The target was a PapB/FocB family fimbrial expression transcriptional regulator from Edwardsiella.

Target sequence: MNENRLSDRKHIDRFLYPGKVPIEHFEMLVELSGIRSKRVIMALERYLVGGEKRKTLCETNAVSLSYFSVKLKQLHNCSVLVMKLCPYYDFSLAKNKNDK

Starting nanobody, numbered sequentially along the chain: QVQLVESGGGLVQAGGSLRLSCAASRSLDDFALIGWYRQAPGKQRELVADINSVGFTVYADSVKGRFTIARDNAKNTAYLQMNSLKPEDTAVYYCNAVLDGPLLGQLWGQGTQVTVSS

Here is the predicted structure of the unmutated complex.
Amino acid sequence: MNENRLSDRKHIDRFLYPGKVPIEHFEMLVELSGIRSKRVIMALERYLVGGEKRKTLCETNAVSLSYFSVKLKQLHNCSVLVMKLCPYYDFSLAKNKNDK
Amino acid sequence: QVQLVESGGGLVQAGGSLRLSCAASRSLDDFALIGWYRQAPGKQRELVADINSVGFTVYADSVKGRFTIARDNAKNTAYLQMNSLKPEDTAVYYCNAVLDGPLLGQLWGQGTQVTVSS
Repeated sequence: MNENRLSDRKHIDRFLYPGKVPIEHFEMLVELSGIRSKRVIMALERYLVGGEKRKTLCETNAVSLSYFSVKLKQLHNCSVLVMKLCPYYDFSLAKNKNDK
Repeated sequence: QVQLVESGGGLVQAGGSLRLSCAASRSLDDFALIGWYRQAPGKQRELVADINSVGFTVYADSVKGRFTIARDNAKNTAYLQMNSLKPEDTAVYYCNAVLDGPLLGQLWGQGTQVTVSS
């Protein structure tokens, strides 16, 4: 069929697309970023994992929209750096199924 | 109700430039993403460029280095600067926005024709 269908090649590969970030992925990015504020971490999770509106979740978590945006940029920068690091790792994707 | 209105398309000679505008009827801060897609006759619609709420951009490989997406929050407008145009860039260009919120609704403009003559 179509090799480049939009549903098969979402922007998630190049963005932290709101509401589409798996919780385990989010948690690892937070760890890498060094972000420690529980309020802003909760707000970022509700946005990236939950897909809630930024203005609403910032009000609910008592985090300014500008501070939220700085930390969101920080997570995006981490994600881009991880992508740039990928060529330096040997990803054996054979799944080791044939080598039992 | 949110609307997107494109402008700036037209006929241009190869090597020329055009700037597309996408004016939104509300603040760009209400969008998680705003960007541009294009569709040539007989082809599937493809992503050209996208920009998120914190300024990160993505470009199709075919336009990297030639096209630049930008946003102007004061004017509620996204721009696509298209330089070094090629006949292969001929298409209808559509503005697309993804709304903030749990439904992540999409909005499409009506499209603007770009024709690049050799």

All structures and binding effects here are computational predictions, with no experimental measurements behind them.

The first mutant combined D30Y, S53G and F56G, and was predicted to bind far more weakly than the starting nanobody. Asp30 in CDR1 had formed a salt bridge with target Lys55. In CDR2, Ser53 had hydrogen-bonded to target Arg54, while Phe56 lay against target Lys73, His76 and Asn77. The mutant could not be placed reliably, perhaps because tyrosine lacks the charge and glycine has no side chain to fill either space.

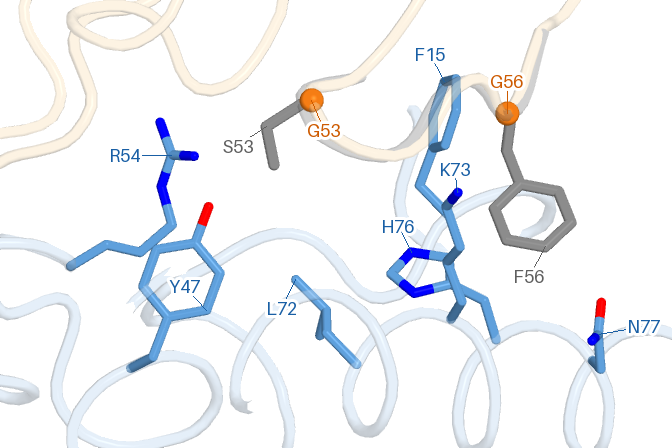
F56G and S53G overlaid on the earlier pose, with old side chains gray, new ones orange, and target residues including Arg54, Lys73 and His76 blue. Only one of the repeated predictions is pictured each time, with dashes for its possible hydrogen bonds; a bond that most other predictions lack is treated as absent in the text.

With N96R and G105R in CDR3, the modelled interface deteriorated relative to the start. Neither position touched the target consistently before or after. Elsewhere, framework Leu47 stopped packing against target His11, and the binder's Asp50 lost its hydrogen bond to that histidine. Any effect of the arginines therefore seems to have been indirect.

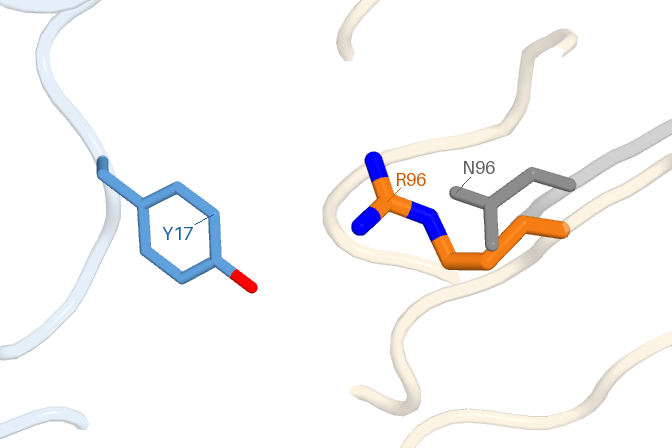
N96R shown with target Tyr17.

The combination of N52H, S53L, G101T and G105R improved the modelled interface and became the best design so far. In CDR2, His52 packed against target Phe15 and His76, giving up the asparagine's hydrogen bond to the latter. Leu53 rested on target Arg54 where serine had hydrogen-bonded, a plausible fit because arginine has a long hydrocarbon stem. Thr101 only grazed the target, and Arg105 made no lasting contact.

The nanobody also shifted, bringing its Asp100, Pro102 and Leu104 against target Tyr47, Gly51 and Lys20, respectively, while some CDR1 and Asp50 contacts disappeared. The gain could not be assigned to any one mutation.

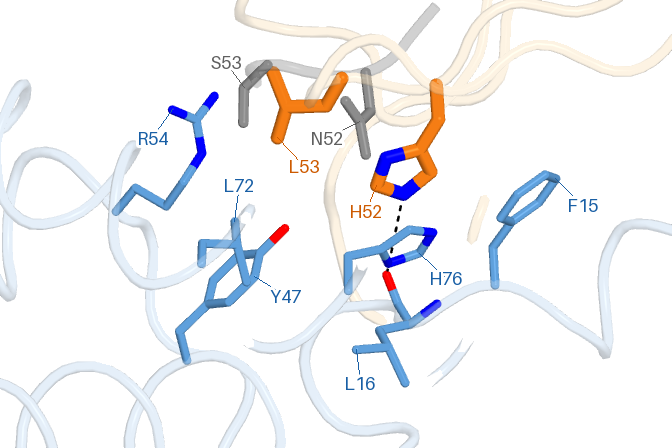
N52H and S53L beside target Phe15, Arg54 and His76.

Adding A32L and F56L gave a mutant predicted to bind more tightly, and both mutations were carried forward. In CDR1, Ala32 had touched target Tyr17, and the longer leucine reached Pro18 as well. Leu56 kept only target His76 from the phenylalanine's contacts with Phe15, His76 and Asn77. The binder's His52 gained a hydrogen bond to target His76 and its Pro102 settled on target Pro18, although Leu33 left target Tyr17. Better nonpolar coverage around that proline may have helped.

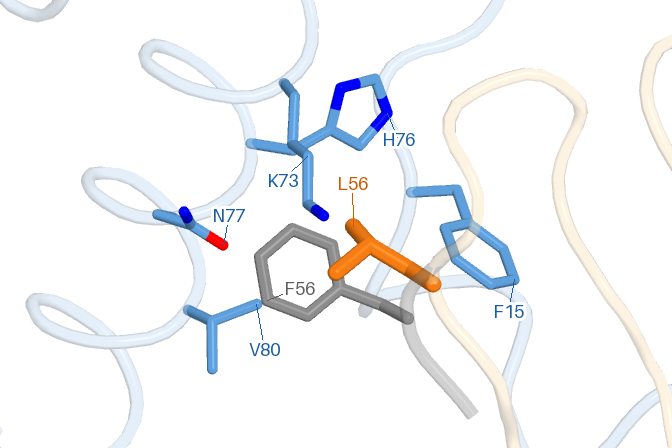
F56L among target Phe15, Lys73, His76 and Asn77.

Next came D50G, V98W and Q106D, with which the modelled interface deteriorated. Glycine removed CDR2 Asp50's salt bridge to target Arg9 and hydrogen bond to His11. In CDR3, Asp106 failed to keep the glutamine's hydrogen bond to the target's Arg5 backbone. Trp98 traded valine's contact with target Leu6 for Arg9, Ile12 and Tyr17, and nearby backbone hydrogen bonds to Tyr17 appeared. However, the binder's Pro102 and Leu104 both came off target Pro18, so the new contacts apparently did not make up for the losses.

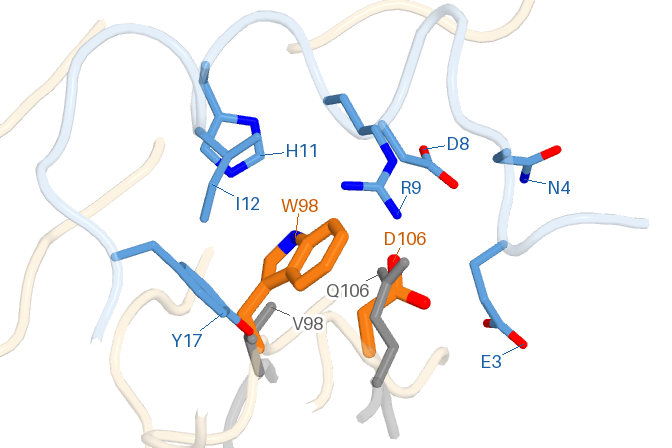
Q106D and V98W near target Asn4, Arg9, Ile12 and Tyr17.

A mutant carrying D50E, N96W, D100K and Q106K was predicted to bind much more weakly than the best design so far. No dependable binding position emerged. Asp100 had hydrogen-bonded to target Tyr47 and paired with Arg54, so a lysine there would face a like charge. The other mutations altered the binder's polar links to target Arg9, His11 and the Arg5 backbone, leaving several possible causes.

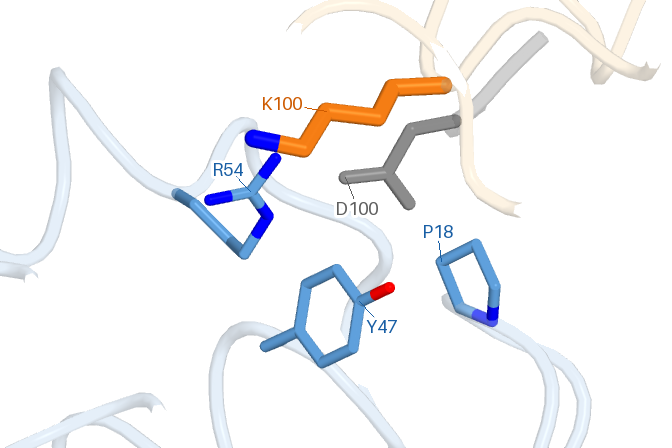
D100K overlaid on the earlier pose, near target Pro18, Tyr47 and Arg54.

After H52N, L104G and Q106E, the modelled interface deteriorated sharply. Asn52 preserved the histidine's contacts with target Phe15 and His76, and Glu106 exchanged a hydrogen bond to the target backbone for a salt bridge with target Arg9. The conspicuous loss was CDR3 Leu104, which had nestled among target Leu6, Tyr17, Pro18 and Lys20. Glycine held none of these, the nanobody moved, and its Pro102 lost target Pro18 and Lys20. This suggested that the leucine helped seat the loop.

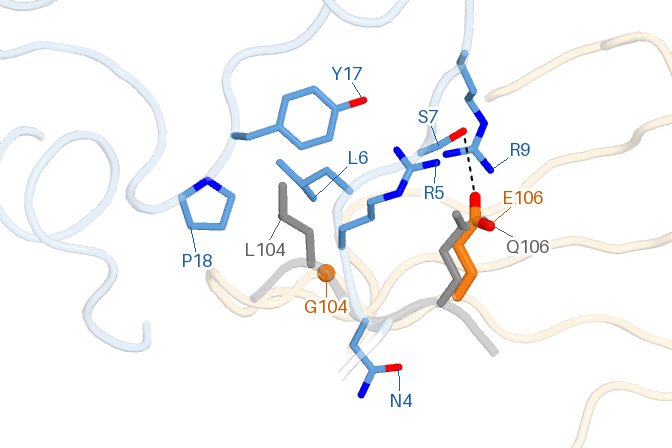
Q106E and L104G with target Arg5, Leu6, Arg9, Tyr17 and Pro18.

Predicted binding was far weaker with D29F, V54Y and N96V, and the placement became uncertain. CDR2 Val54 had fitted against target Leu72 and Lys73, where tyrosine may have been too bulky. Val96 could not reproduce the asparagine's hydrogen bond to target Arg9. Asp29 had made a backbone hydrogen bond with target Arg54, so the effect of changing its side chain was harder to judge.

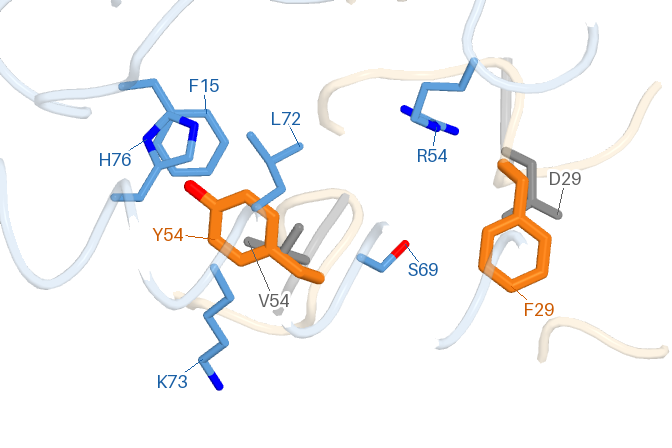
V54Y and D29F with target Arg54, Ser69, Leu72 and Lys73.

Together, D50L, H52K, V58M and Q106K made the modelled interface deteriorate greatly, leaving no trustworthy arrangement to inspect. Leucine could not supply Asp50's polar bonds to target Arg9 and His11. The binder's His52 and Val58, both on target Phe15, gave way to longer, more flexible side chains. The new lysines also added positive charge facing an arginine-rich part of the target, which may have compounded the damage.

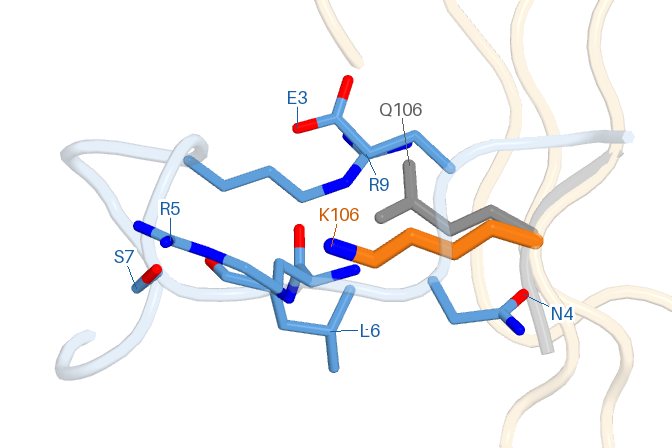
Q106K overlaid on the earlier pose, beside target Asn4, Arg5, Leu6 and Arg9.

The mutant with L53I and L104F was predicted to bind far more weakly. Ile53 still touched target Arg54, and Phe104 met the same target residues as leucine had: Leu6, Tyr17, Pro18 and Lys20. Yet the nanobody shifted, and its Asp29, His52 and Asp100 lost hydrogen bonds to target Arg54, His76 and Tyr47, respectively. Side-chain shape probably mattered at one or both sites, beyond simply being hydrophobic.

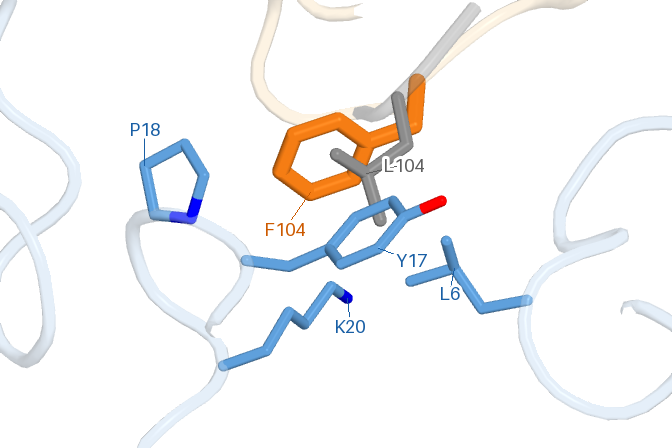
L104F among target Leu6, Tyr17, Pro18 and Lys20.

Introducing N96E and V98D into CDR3 weakened predicted binding. Both acids formed salt bridges with target Arg9, replacing Asn96's hydrogen bond to it and Val98's packing on target Leu6. The binder's Leu104 also slipped off target Pro18. Salt bridges must repay the cost of stripping water from their charges, and these may have been worth less than the packing they displaced.

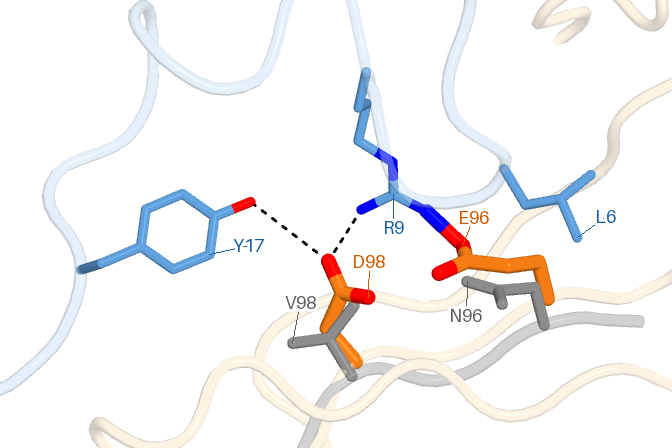
V98D and N96E near target Leu6, Arg9 and Tyr17.

The modelled interface deteriorated severely with L56S, P102I and L107E. Ser56 lost the leucine's contact with target His76, and Glu107 lost a marginal one with target Asn2. Pro102 had sat on target Pro18 and Gly51, with a backbone hydrogen bond to Lys20, whereas Ile102 lay against target Leu16, Leu72 and His76 and made different backbone bonds. Removing proline's rigid ring may have let CDR3 relocate. The binder's His52 also lost its hydrogen bond to target His76, and Val58 left target Arg14.

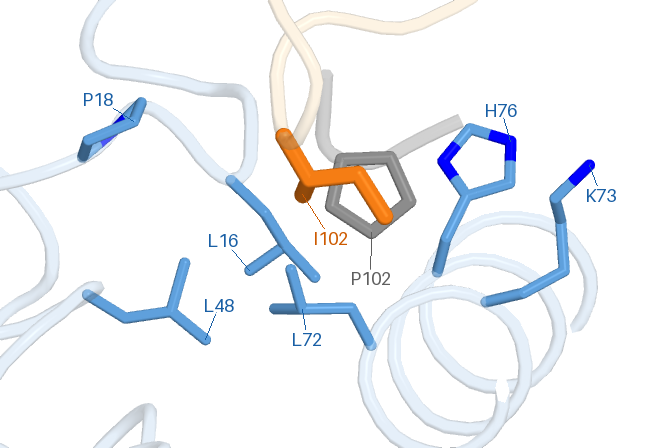
P102I with the old binder overlaid on the new pose, near target Leu16, Pro18, Leu72 and His76.

Combining D29W, L33M, L56Y and N96W led to much weaker predicted binding, without a convincing docked position. CDR1 Leu33 had packed on target Arg9 and Phe15, Leu56 on target His76, and Asn96 had hydrogen-bonded to target Arg9. The added aromatic bulk may have been hard to accommodate, although the starting design had tolerated phenylalanine at position 56.

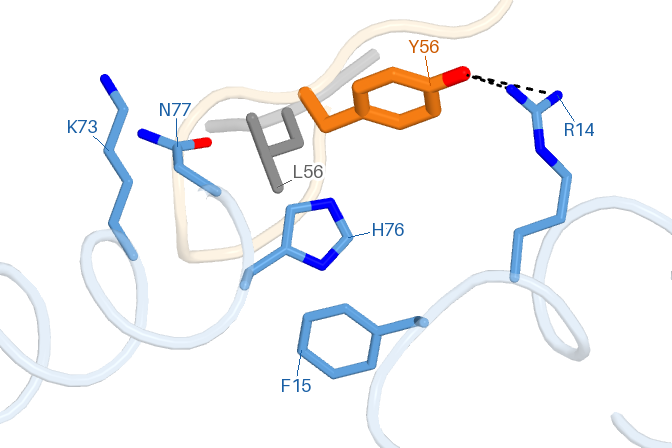
L56Y beside target Phe15, Lys73, His76 and Asn77.

With D30P, N96R and L103S, the modelled interface improved, making this the best design so far. Pro30 barely reached the target, much like the aspartate before it, and position 103 stayed clear. Arg96 gave up the hydrogen bond to target Arg9 and only brushed Leu6 and His11.

The gains lay elsewhere: the binder's Leu33 packed on target His11, and Gln106 added packing and a backbone-to-backbone hydrogen bond with target Asn4. Meanwhile, its Asp29 and His52 lost hydrogen bonds. Altered loop conformations could explain the result, but the mutated residues' own contacts did not. N96R had also appeared in a losing mutant, so its value remained unclear.

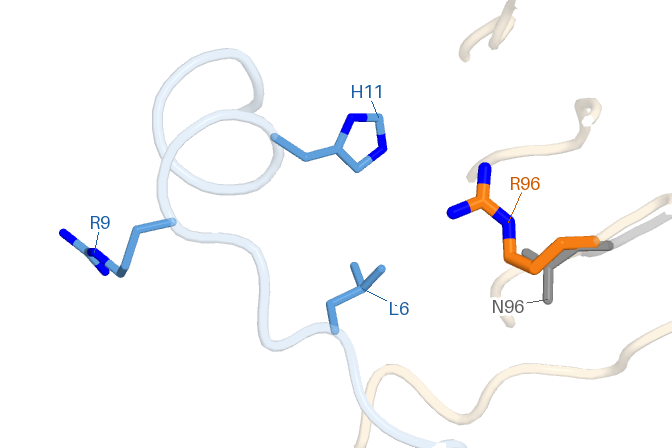
N96R near target Leu6, Arg9 and His11.

Against this new reference, L33F, V54K, V58I and L104I produced a steep drop in predicted binding and no reliable complex. Leu33 and Val58 had both packed on target Phe15, and larger replacements may have crowded it. Lys54 would put a positive charge near target Lys73, while Ile104 moved the branch point of a side chain fitted against target Tyr17 and Pro18.

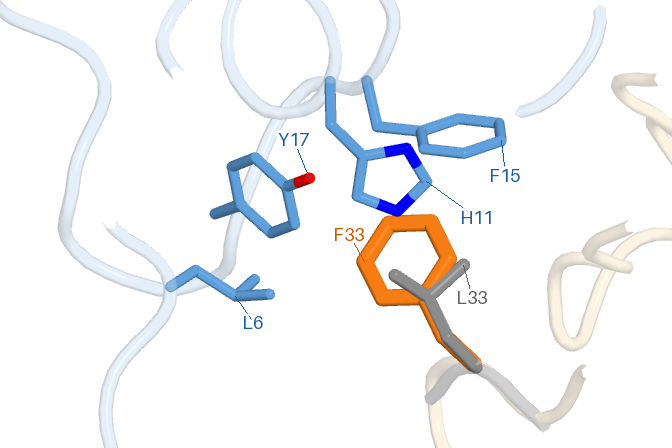
L33F overlaid on the earlier pose, with target Leu6, His11, Phe15 and Tyr17.

For L53E, V54S and T101D, the modelled interface deteriorated drastically, and the nanobody's position was unresolved. Leu53 had packed on target Arg54, and Val54 on target Ser69, Leu72 and Lys73, while Thr101 had only skimmed target Pro18 and Lys53. Although acids might seem suited to these basic neighbours, the result suggested that nonpolar packing from CDR2 was more useful.

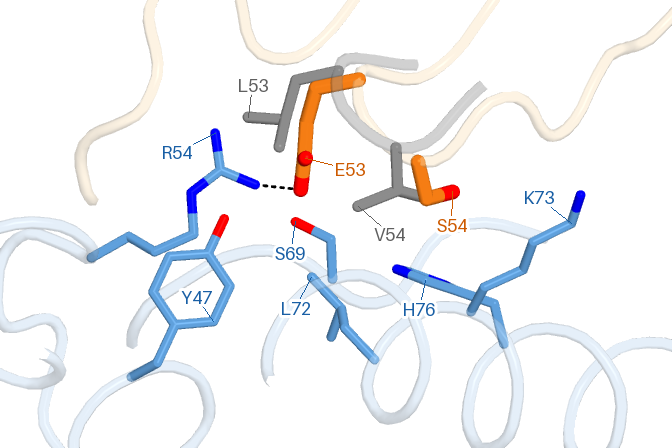
V54S and L53E beside target Arg54, Ser69, Leu72 and Lys73.

The CDR1 pair D29Y and L33R was predicted to bind far more weakly, with no credible placement. Asp29 no longer had a persistent target contact, whereas Leu33 packed against target His11 and Phe15. Forcing a long, charged arginine against those rings was the likelier problem, though tyrosine could also have disturbed the loop.

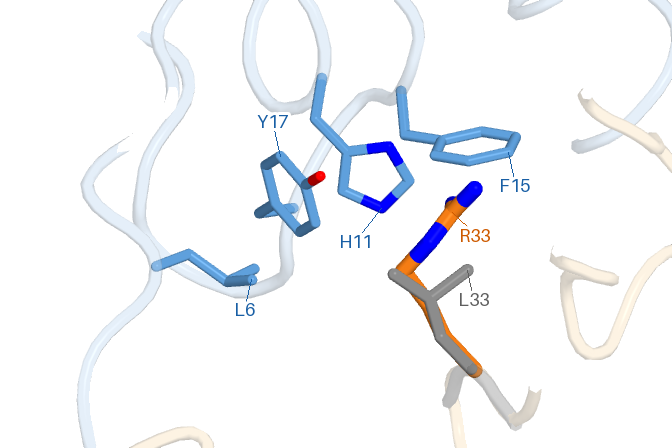
L33R overlaid on the earlier pose, near target His11, Phe15 and Tyr17.

A mutant with D50Y, L53Q, L104I and Q106D showed a large deterioration of the modelled interface, and its orientation could not be established. The mutations changed Asp50's bond to target His11, Leu53's packing on target Arg54 and Leu104's fit around target Tyr17. Gln106 had lain along target Glu3 to Leu6, hydrogen-bonding to the backbone, and the shorter aspartate lacks its side-chain hydrogen-bond donor.

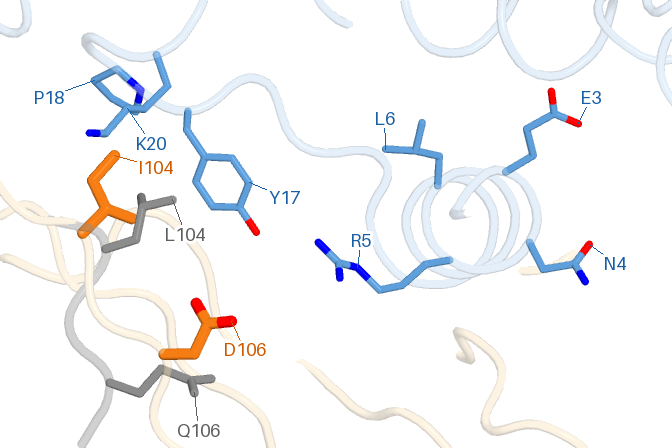
L104I and Q106D with target Glu3, Asn4, Arg5, Leu6, Tyr17 and Pro18.

The best design overall carried D30P, A32L, N52H, S53L, F56L, N96R, G101T, L103S and G105R. It was predicted to bind far more tightly than the start, with moderate confidence in the modelled interface.

Final sequence: QVQLVESGGGLVQAGGSLRLSCAASRSLDPFLLIGWYRQAPGKQRELVADIHLVGLTVYADSVKGRFTIARDNAKNTAYLQMNSLKPEDTAVYYCRAVLDTPSLRQLWGQGTQVTVSS

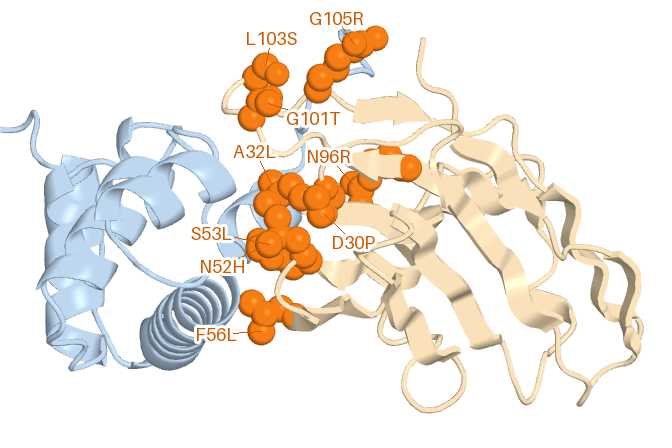
The final complex, with the target pale blue, the binder pale orange and side chains that differ from the start as orange spheres.

For this target, the predictions favored moderately sized nonpolar side chains over much of the interface, though no mutation was tested alone. The binder's Leu32, Pro102 and Leu104 covered the target loop from Tyr17 to Lys20, with Val98 and Leu104 on target Leu6. Its Leu33, His52, Leu56 and Val58 gathered around target Phe15. Leu53 lay on target Arg54, and compact Val54 fitted against target Leu72 and Lys73.

The favored polar anchors were Asp50 for target His11, Asp100 for target Tyr47 and Arg54, and the neutral amide of Gln106 for the target's N-terminal backbone. The predictions argued against replacing these anchors, putting glycine or serine at packing positions, adding aromatic bulk at binder positions 33, 54 or 104, or trading packing for charge merely because the target has many basic residues.